# Fitting a helical minibinder to an exposed β-sheet

An exposed β-sheet poses a mixed chemical problem: nonpolar side chains lie beside charged ones, and a binder must cover the former without stranding the latter away from water. Here the sheet belongs to an AtuA-like ferredoxin-fold domain-containing protein from Geobacillus, and its partner is an 80-residue helical minibinder.

Target sequence: MKAKLYDLAHCRAGDKGNTLILSLIPFQEKDYPLLCRAVTPEKVKDHLCDIVKGDIVRYELPNIAALQFVCHHALDGGVTTSLALDPHGKTLSYALLGMEIDISDCV

Starting binder: DEREKEEALIAELLDFIIEQLMEVLENKSEATVKSALRAIAEKREEIAERMKGIKSEAAREFIDRAARFGEAAVEAMYNQ

Predicted starting complex, target first:
Amino acid sequence: MKAKLYDLAHCRAGDKGNTLILSLIPFQEKDYPLLCRAVTPEKVKDHLCDIVKGDIVRYELPNIAALQFVCHHALDGGVTTSLALDPHGKTLSYALLGMEIDISDCV
Amino acid sequence: DEREKEEALIAELLDFIIEQLMEVLENKSEATVKSALRAIAEKREEIAERMKGIKSEAAREFIDRAARFGEAAVEAMYNQ
């Protein structure tokens, strides 16, 4: 059974230079383990591969049930294959929230 | 409606937190971290004041989670 990430979490994006950050905070803390399992750096990079060319580092913040992604070499439009038209990266938060995740373990 | 108002306030707080995280990433120093933590705390108080009249326990809990997220993220990125 699949769900869209926007049904489970808030996401906010920000950028400075060629670094993109994505903050992912589930509406309910009980969904944090599911997000850890489903929203890996590899899945995020695959989903956003047209925009993020470098490594993605995921900071796990279990005490507050949230994930912070730092995406390197992102939004490098002049010398890469992608160009972001939204300077605050709000389109990218919506793009991440469109990711489908497997919720089969949820009862 | 009330849920939309709650979501807008949460989004505003998160956007502000993102700005602070970007400042820490650009200029990693103890002074920048302290400034970011202070700014996040002040923004949380502003949002909490604007939340008066919204009695949702879940909304207040999420505001607290968002602020604590910002503090934890600032510290994690500085120490990495």
């Amino acid at each position: 059974m699949k769900a869209k990430l926007y049904d489970l979490a808030h996401c906010r994006a920000g950028d400075k230079g060629n670094t993109l950050i994505l903050s992912l905070i589930p509406f309910q803390e009980k969904d944090y383990p599911l997000l850890c399992r489903a929203v890996t750096p590899e899945k995020v990079k695959d989903h956003l591969c047209d925009i993020v060319k470098g490594d993605i580092v995921r900071y796990e913040l279990p005490n507050i049930a949230a994930l912070q992604f730092v995406c390197h070499h992102a939004l490098d439009g002049g010398v890469t294959t992608s160009l972001a038209l939204d300077p605050h990266g709000k389109t990218l938060s919506y793009a991440l929230l469109g990711m489908e995740i497997d919720i089969s373990d949820c009862v | 409606d009330e849920r939309e108002k709650e979501e807008a306030l949460i989004a505003e707080l998160l956007d502000f937190i993102i700005e602070q995280l970007m400042e820490v990433l650009e200029n990693k120093s103890e002074a920048t971290v302290k400034s970011a933590l202070r700014a996040i705390a002040e923004k949380r108080e502003e949002i909490a004041e604007r939340m008066k009249g919204i009695k949702s326990e879940a909304a207040r809990e999420f505001i607290d989670r968002a602020a604590r997220f910002g503090e934890a993220a600032v510290e994690a990125m500085y120490n990495q």

All structures and binding effects here are computed estimates, which only experiments could confirm. Each trial mutates the running best, initially the starting binder.

## 1. E2Q

Binder E2, at the start of helix 1, has no steady contact with the target. Would E2Q bind any differently from the running best?

No, predicted binding is essentially the same, and the mutation is not kept. Q2 also stays clear of the target, so this charge probably matters little.

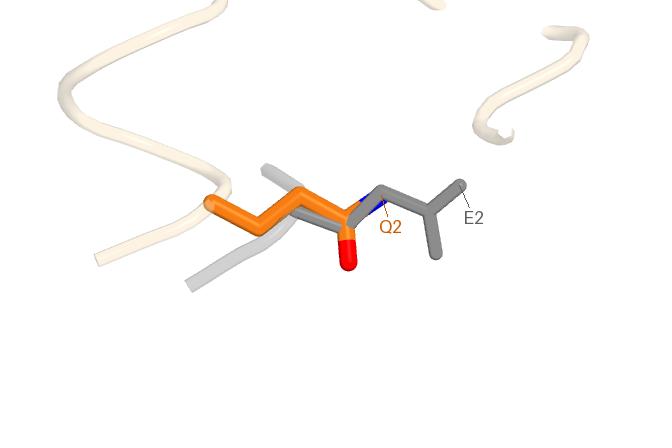
E2Q, with the old side chain gray and the new one orange; target residues, blue in close-ups, are too distant to appear. Each close-up shows one of several predicted models, with close polar atoms joined by dashes; the text goes by what most predictions agree on, which may be fewer bonds.

## 2. K52R

Binder K52 sits in a loop, off the interface. Would the K52R variant outcompete the running best for the target?

Plausibly not; they are predicted to be evenly matched, and K52 stays. Arginine preserves the charge and likewise finds no lasting partner.

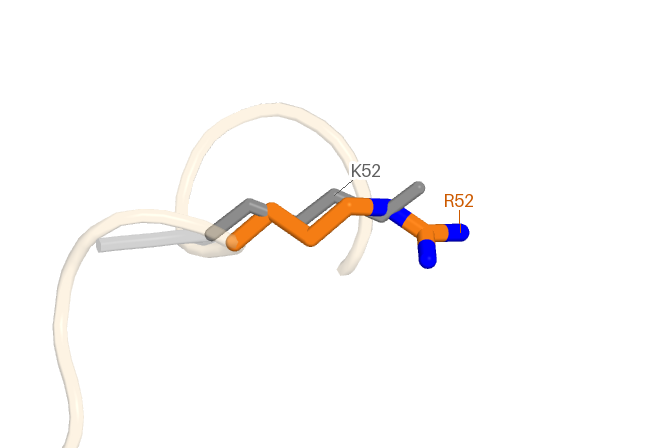
K52R, with the old binder laid onto the new pose and no target residue near enough to draw.

## 3. F62M

Binder F62, in helix 3, rests against the target's strand residues H10 and I25. Would F62M count as an affinity-maturing mutation?

No, computed affinity stays flat, and F62 remains. Methionine reaches the same residues, suggesting that a flexible nonpolar chain can stand in for the ring.

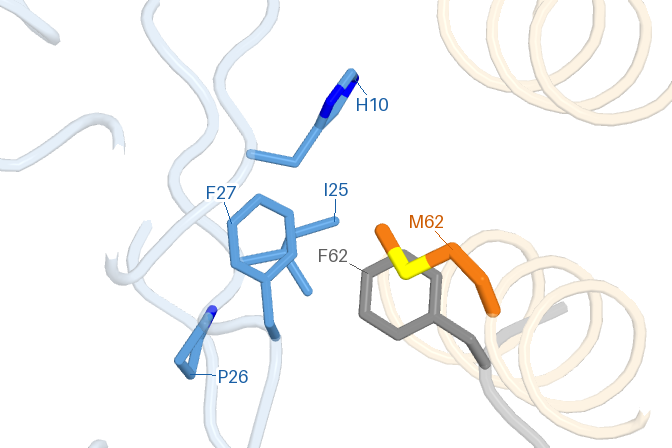
F62M beside target H10, I25, P26 and F27.

## 4. E23Q and F62N

Binder E23, in helix 1, forms a salt bridge with target K16, while binder F62 meets target H10 and I25. Would E23Q with F62N alter binding?

No, the modelled binding is about the same, and neither is kept. Q23 gives up the salt bridge, and N62 only grazes target H10. Neither original interaction seems essential, perhaps in part because binder E26 also pairs with target K16.

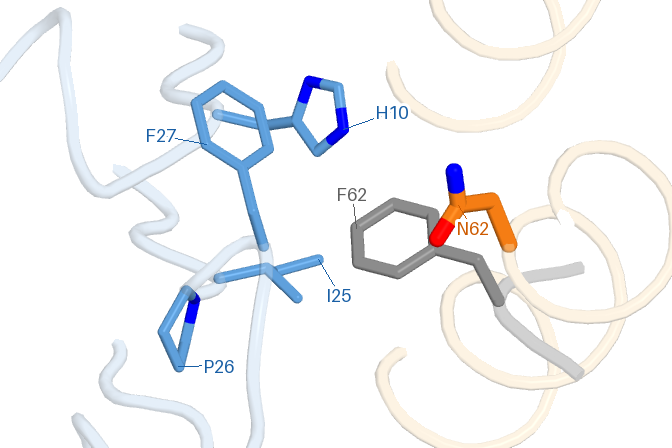
F62N beside target H10, I25, P26 and F27.

## 5. R65Q

Binder R65, in helix 3, hydrogen-bonds to the backbone of target P26 and A65 and forms a salt bridge with target E29. Would R65Q outcompete the running best?

No, it is predicted to lose, so R65 stays. The variant cannot be placed reliably on the target, leaving its contacts unknown. Glutamine is shorter and neutral, and probably cannot reproduce arginine's polar network.

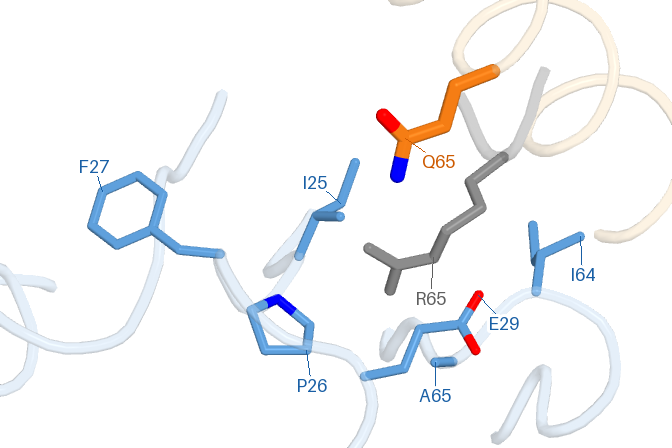
R65Q among target I25, P26, F27, E29, I64 and A65.

## 6. L14Q and F69R

Binder L14, in helix 1, lies against target H10 and R12. Binder F69, in helix 3, covers target S23, I25, L61, I64, A66 and Q68. Would L14Q with F69R mature affinity?

No, predicted affinity erodes, and both are dropped. No dependable binding arrangement emerges. Burying arginine in a largely nonpolar patch could be costly, as could making position 14 polar, but the effects cannot be separated.

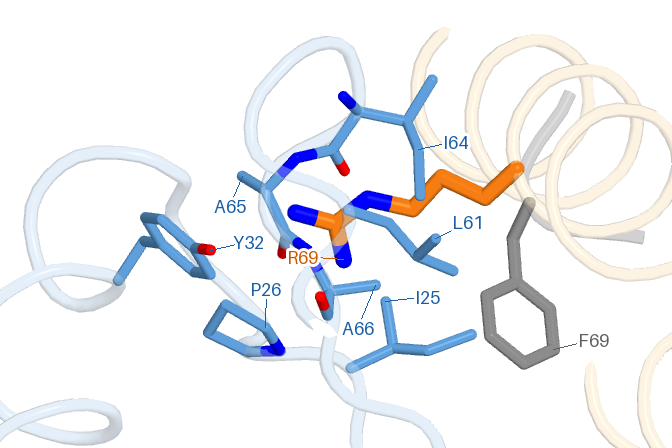
F69R, laid onto the earlier design's pose, near target I25, L61, I64 and A66.

## 7. I18K and F62M

Binder I18, in helix 1, contacts R12 and I21 on the target's strands, and binder F62 touches target H10 and I25. Would I18K with F62M change how the binder binds?

Yes, it is expected to bind more weakly, and the pair is discarded. Its contacts are uncertain. Since F62M alone is neutral, I18K is the likely cause, plausibly because it puts a positive charge between an arginine and a nonpolar side chain.

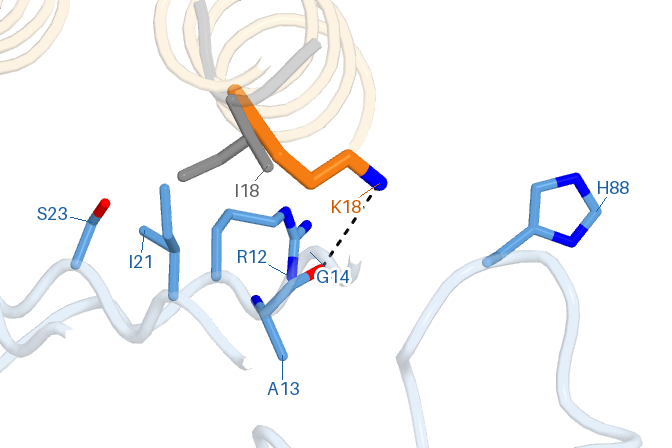
I18K near target R12, A13, G14, I21, S23 and H88.

## 8. F62W and R68Y

In the binder's helix 3, F62 meets target H10 and I25, and R68 leans on the target's loop residue I64. Would a variant with F62W and R68Y outcompete the running best?

Yes, the prediction is that it would, and it becomes the running best. W62 retains the old contacts and adds target F27, whereas Y68 only brushes target I64. Elsewhere, binder I18 gains contact with target A13, and binder R65 loses its salt bridge to target E29. Tryptophan's broader ring may explain the gain, although this trial isolates neither mutation.

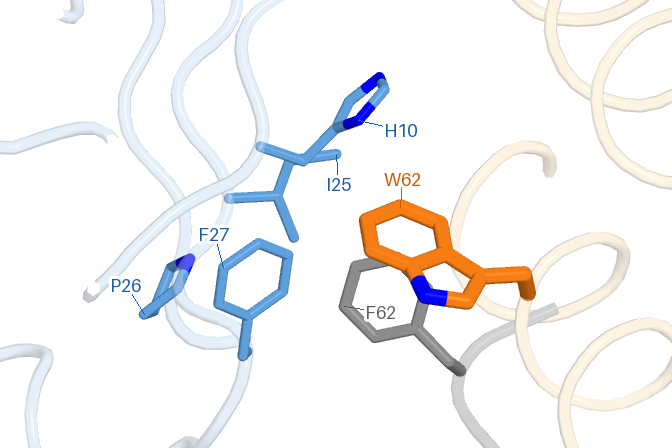
F62W beside target H10, I25, P26 and F27.

## 9. L14K

In the new running best, binder L14 lies along target R12. Would L14K be an affinity-maturing mutation?

No, computed affinity falls sharply, and L14 stays. The variant has no trustworthy placement. Leucine can shelter the hydrocarbon stem of an arginine, whereas lysine probably repels its charged tip.

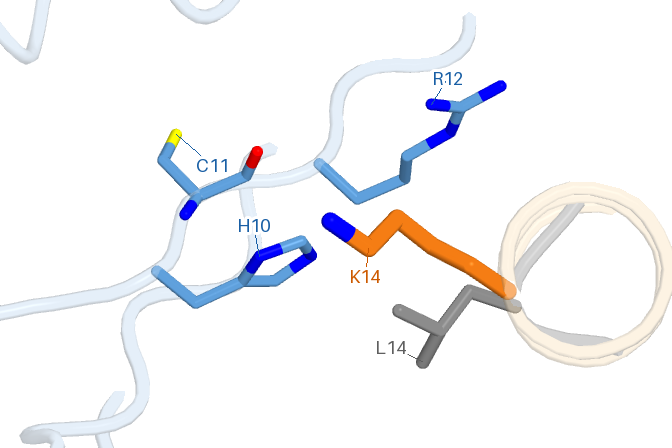
L14K, laid onto the earlier design's pose, near target H10, C11 and R12.

## 10. E46K and Y68R

Binder E46, in helix 2, has no lasting target contact, and binder Y68 skims target I64. Would E46K with Y68R make a difference to binding?

No, essentially none is predicted, and neither is adopted. K46 stays off the interface. R68 lies against target I64 and hydrogen-bonds to the backbone of target N63, while binder I18 loses touch with target A13 and G14. Provided E46K is inert, this return to arginine points to W62 as the source of the gain in trial 8.

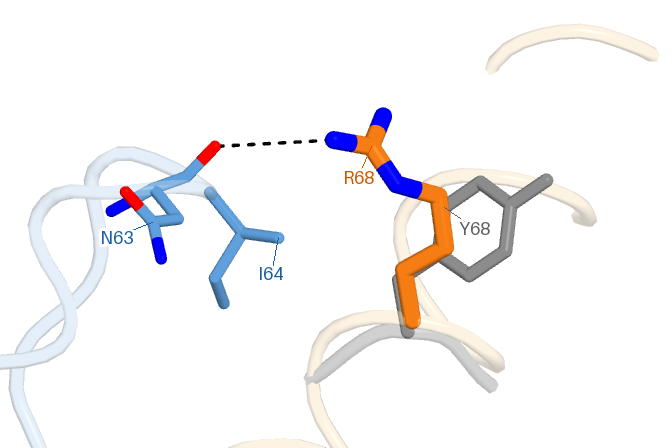
Y68R beside target N63 and I64.

## 11. R65L

Binder R65 now lacks its salt bridge but still hydrogen-bonds to the backbone of target P26. Would R65L beat the running best to the target?

No, it is predicted to lose by a wide margin, and R65 is retained. The new contacts cannot be assigned, but leucine's side chain donates no hydrogen bonds. Together with R65Q, this suggests that the position needs both a donor and arginine's reach.

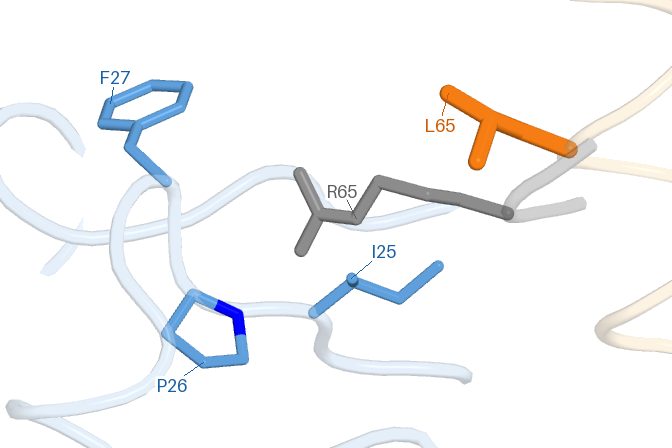
R65L beside target I25, P26 and F27.

## 12. A11I and F69L

Binder A11, in helix 1, just reaches target R12, while binder F69 fills the patch around target I25, L61 and I64. Would A11I with F69L mature affinity?

No, modelled affinity drops steeply, and both are rejected. The bound geometry is unresolved. Leucine may underfill the patch, isoleucine may crowd target R12, or both may contribute.

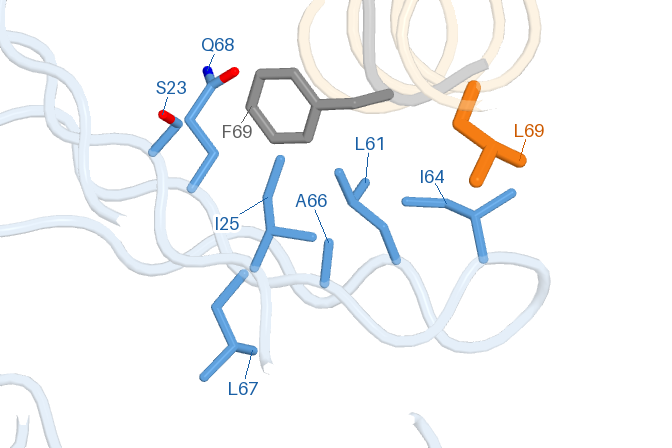
F69L, laid onto the earlier design's pose, near target S23, I25, L61, I64, A66 and Q68.

## 13. K28E and A72D

Binder K28 is a loop residue without a steady target partner, and binder A72, in helix 3, sits against target L61. Would K28E with A72D bind differently from the running best?

Yes, more weakly by prediction, so neither is carried forward. No reliable complex emerges. Pressing a carboxylate against leucine seems the likelier problem, though the charge reversal in the loop cannot be excluded.

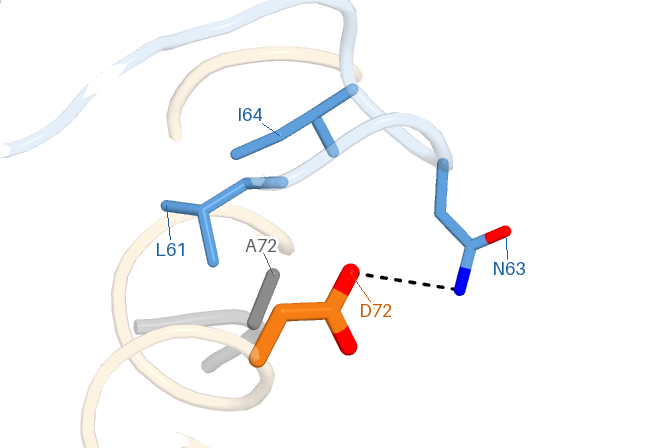
A72D beside target L61, N63 and I64.

## 14. M77I

Binder M77, near the end of helix 3, rests on the target's strand residue Y59. Would M77I outcompete the running best?

No, it is expected to lose heavily, and M77 stays. With the variant's position uncertain, contacts offer no explanation. Both residues are nonpolar, so shape may be the issue: β-branched isoleucine may not follow the tyrosine ring as the longer, flexible methionine can.

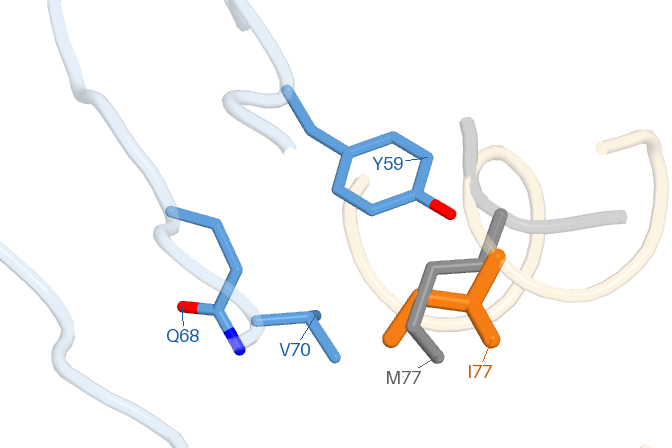
M77I near target Y59, Q68 and V70.

## 15. M22F

Binder M22, in helix 1, lies across target D15, K16, T19, L20 and I21. Would M22F be considered affinity-maturing?

Yes, predicted affinity rises greatly, and the variant becomes the running best. F22 trades target L20 for G14 and keeps the other contacts, while binder Y68 settles against target I64. Glycine leaves the sheet's backbone exposed, and a flat, rigid ring probably covers that surface better than methionine does.

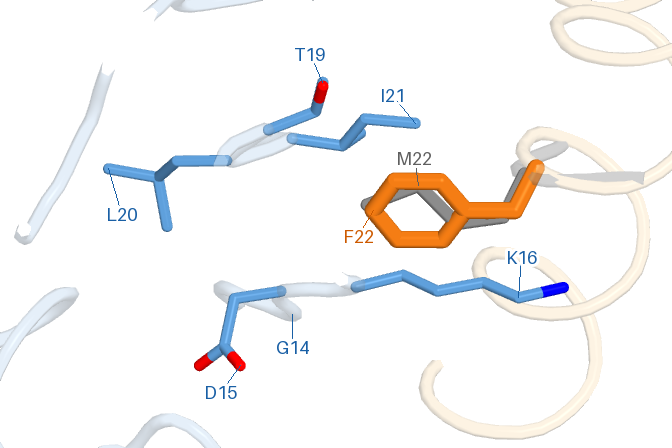
M22F among target G14, D15, K16, T19, L20 and I21.

## 16. I10L

Binder I10, in helix 1, makes no consistent contact with the target. Would I10L change the strength of binding?

Yes, the computed binding is stronger, and I10L joins the running best. L10 makes only glancing contact with target H10, which hardly explains the gain. Leucine's greater preference for helices may help.

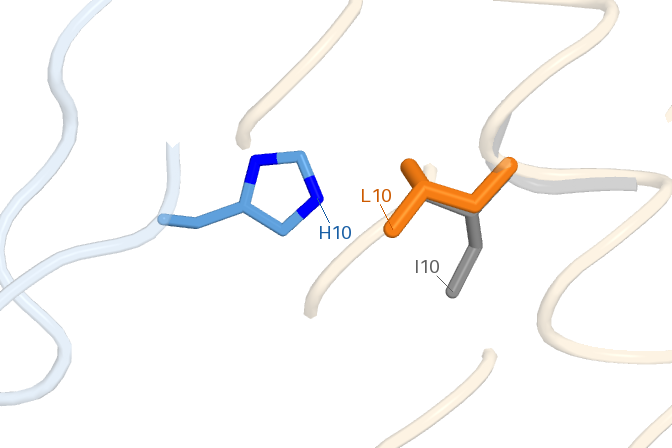
I10L beside target H10.

## 17. D15S and F22W

Binder D15, in helix 1, forms a salt bridge with target R12. Binder F22 covers target G14, D15, K16, T19 and I21. Would a variant with D15S and F22W outcompete the running best?

No, it is predicted to fall far behind, and both are set aside. Its placement is unreliable. Serine cannot form the salt bridge, and tryptophan may be too bulky here, so either could be responsible.

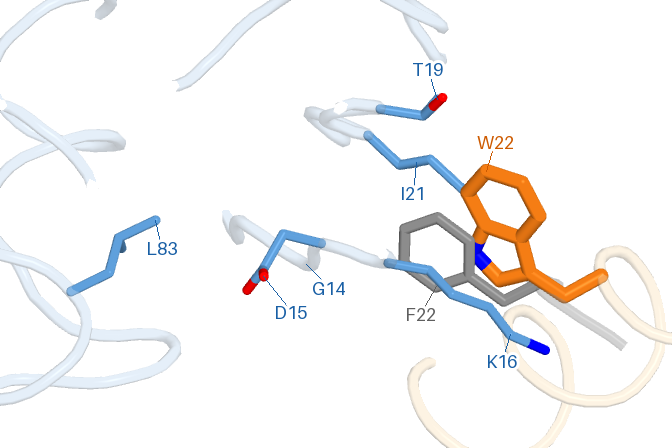
F22W near target G14, D15, K16, T19, I21 and L83.

## 18. F22W and M77Y

Binder F22 lies over the strands around target G14 and I21, and binder M77 meets target Y59. Would F22W with M77Y mature affinity?

No, expected affinity erodes severely, and the running best stands. Again the contacts cannot be read. F22W is suspect because it recurs in large losses, but it is never tried alone, and position 77 is itself sensitive.

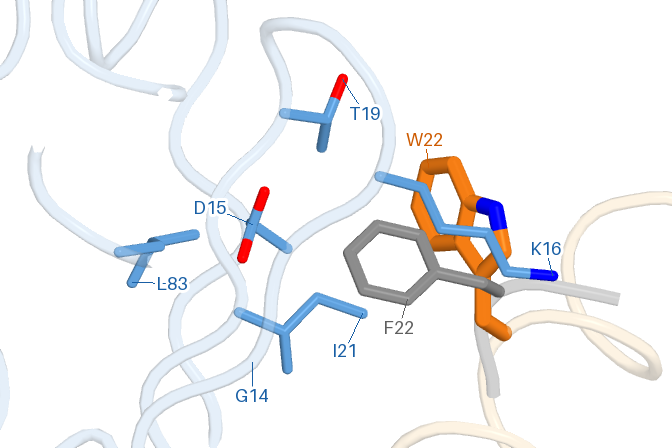
F22W in the variant carrying M77Y, near target G14, D15, K16, T19, I21 and L83.

## The overall best design

The best design carries I10L, M22F, F62W and R68Y. It is predicted to bind far better than the starting binder, through a confidently modelled interface.

Final binder: DEREKEEALLAELLDFIIEQLFEVLENKSEATVKSALRAIAEKREEIAERMKGIKSEAAREWIDRAAYFGEAAVEAMYNQ

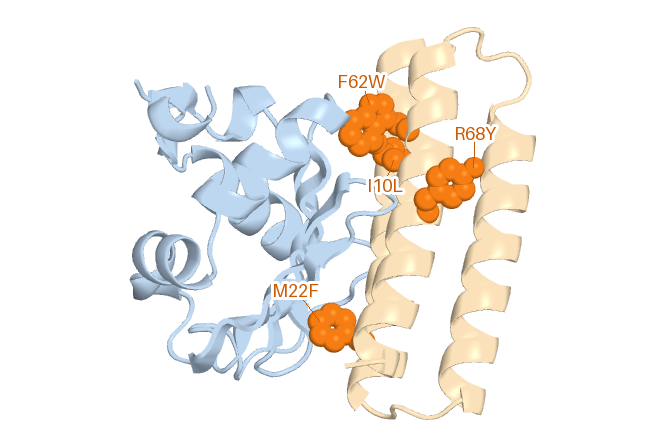
The final complex, with the target pale blue, the binder pale orange and side chains that differ from the start as orange spheres.

## What this target wants from a binder

Along binder helix 1, the predictions favor nonpolar L14 and I18 against target R12 and, for I18, the adjoining sheet. They strongly favor phenylalanine at binder position 22, over target G14 and I21, and prefer leucine to isoleucine at position 10. Binder D15 and E26 pair with target R12 and K16 respectively, although neither salt bridge is tested alone.

Along binder helix 3, they favor a long hydrogen-bond donor, R65, for the backbone of target P26 and F27, and flexible M77 against target Y59. Paired mutations give less direct support for a broad ring at binder position 62, phenylalanine at 69 and a small nonpolar residue at 72. Position 68 appears to accept tyrosine or arginine.

The predictions disfavor lysine next to target R12, shorter replacements for binder R65 and isoleucine at binder position 77. Charges against the target's L61 patch and tryptophan at binder position 22 are probably best avoided too. Overall, they favor well-fitted nonpolar side chains over the sheet, with polar partners around its rim.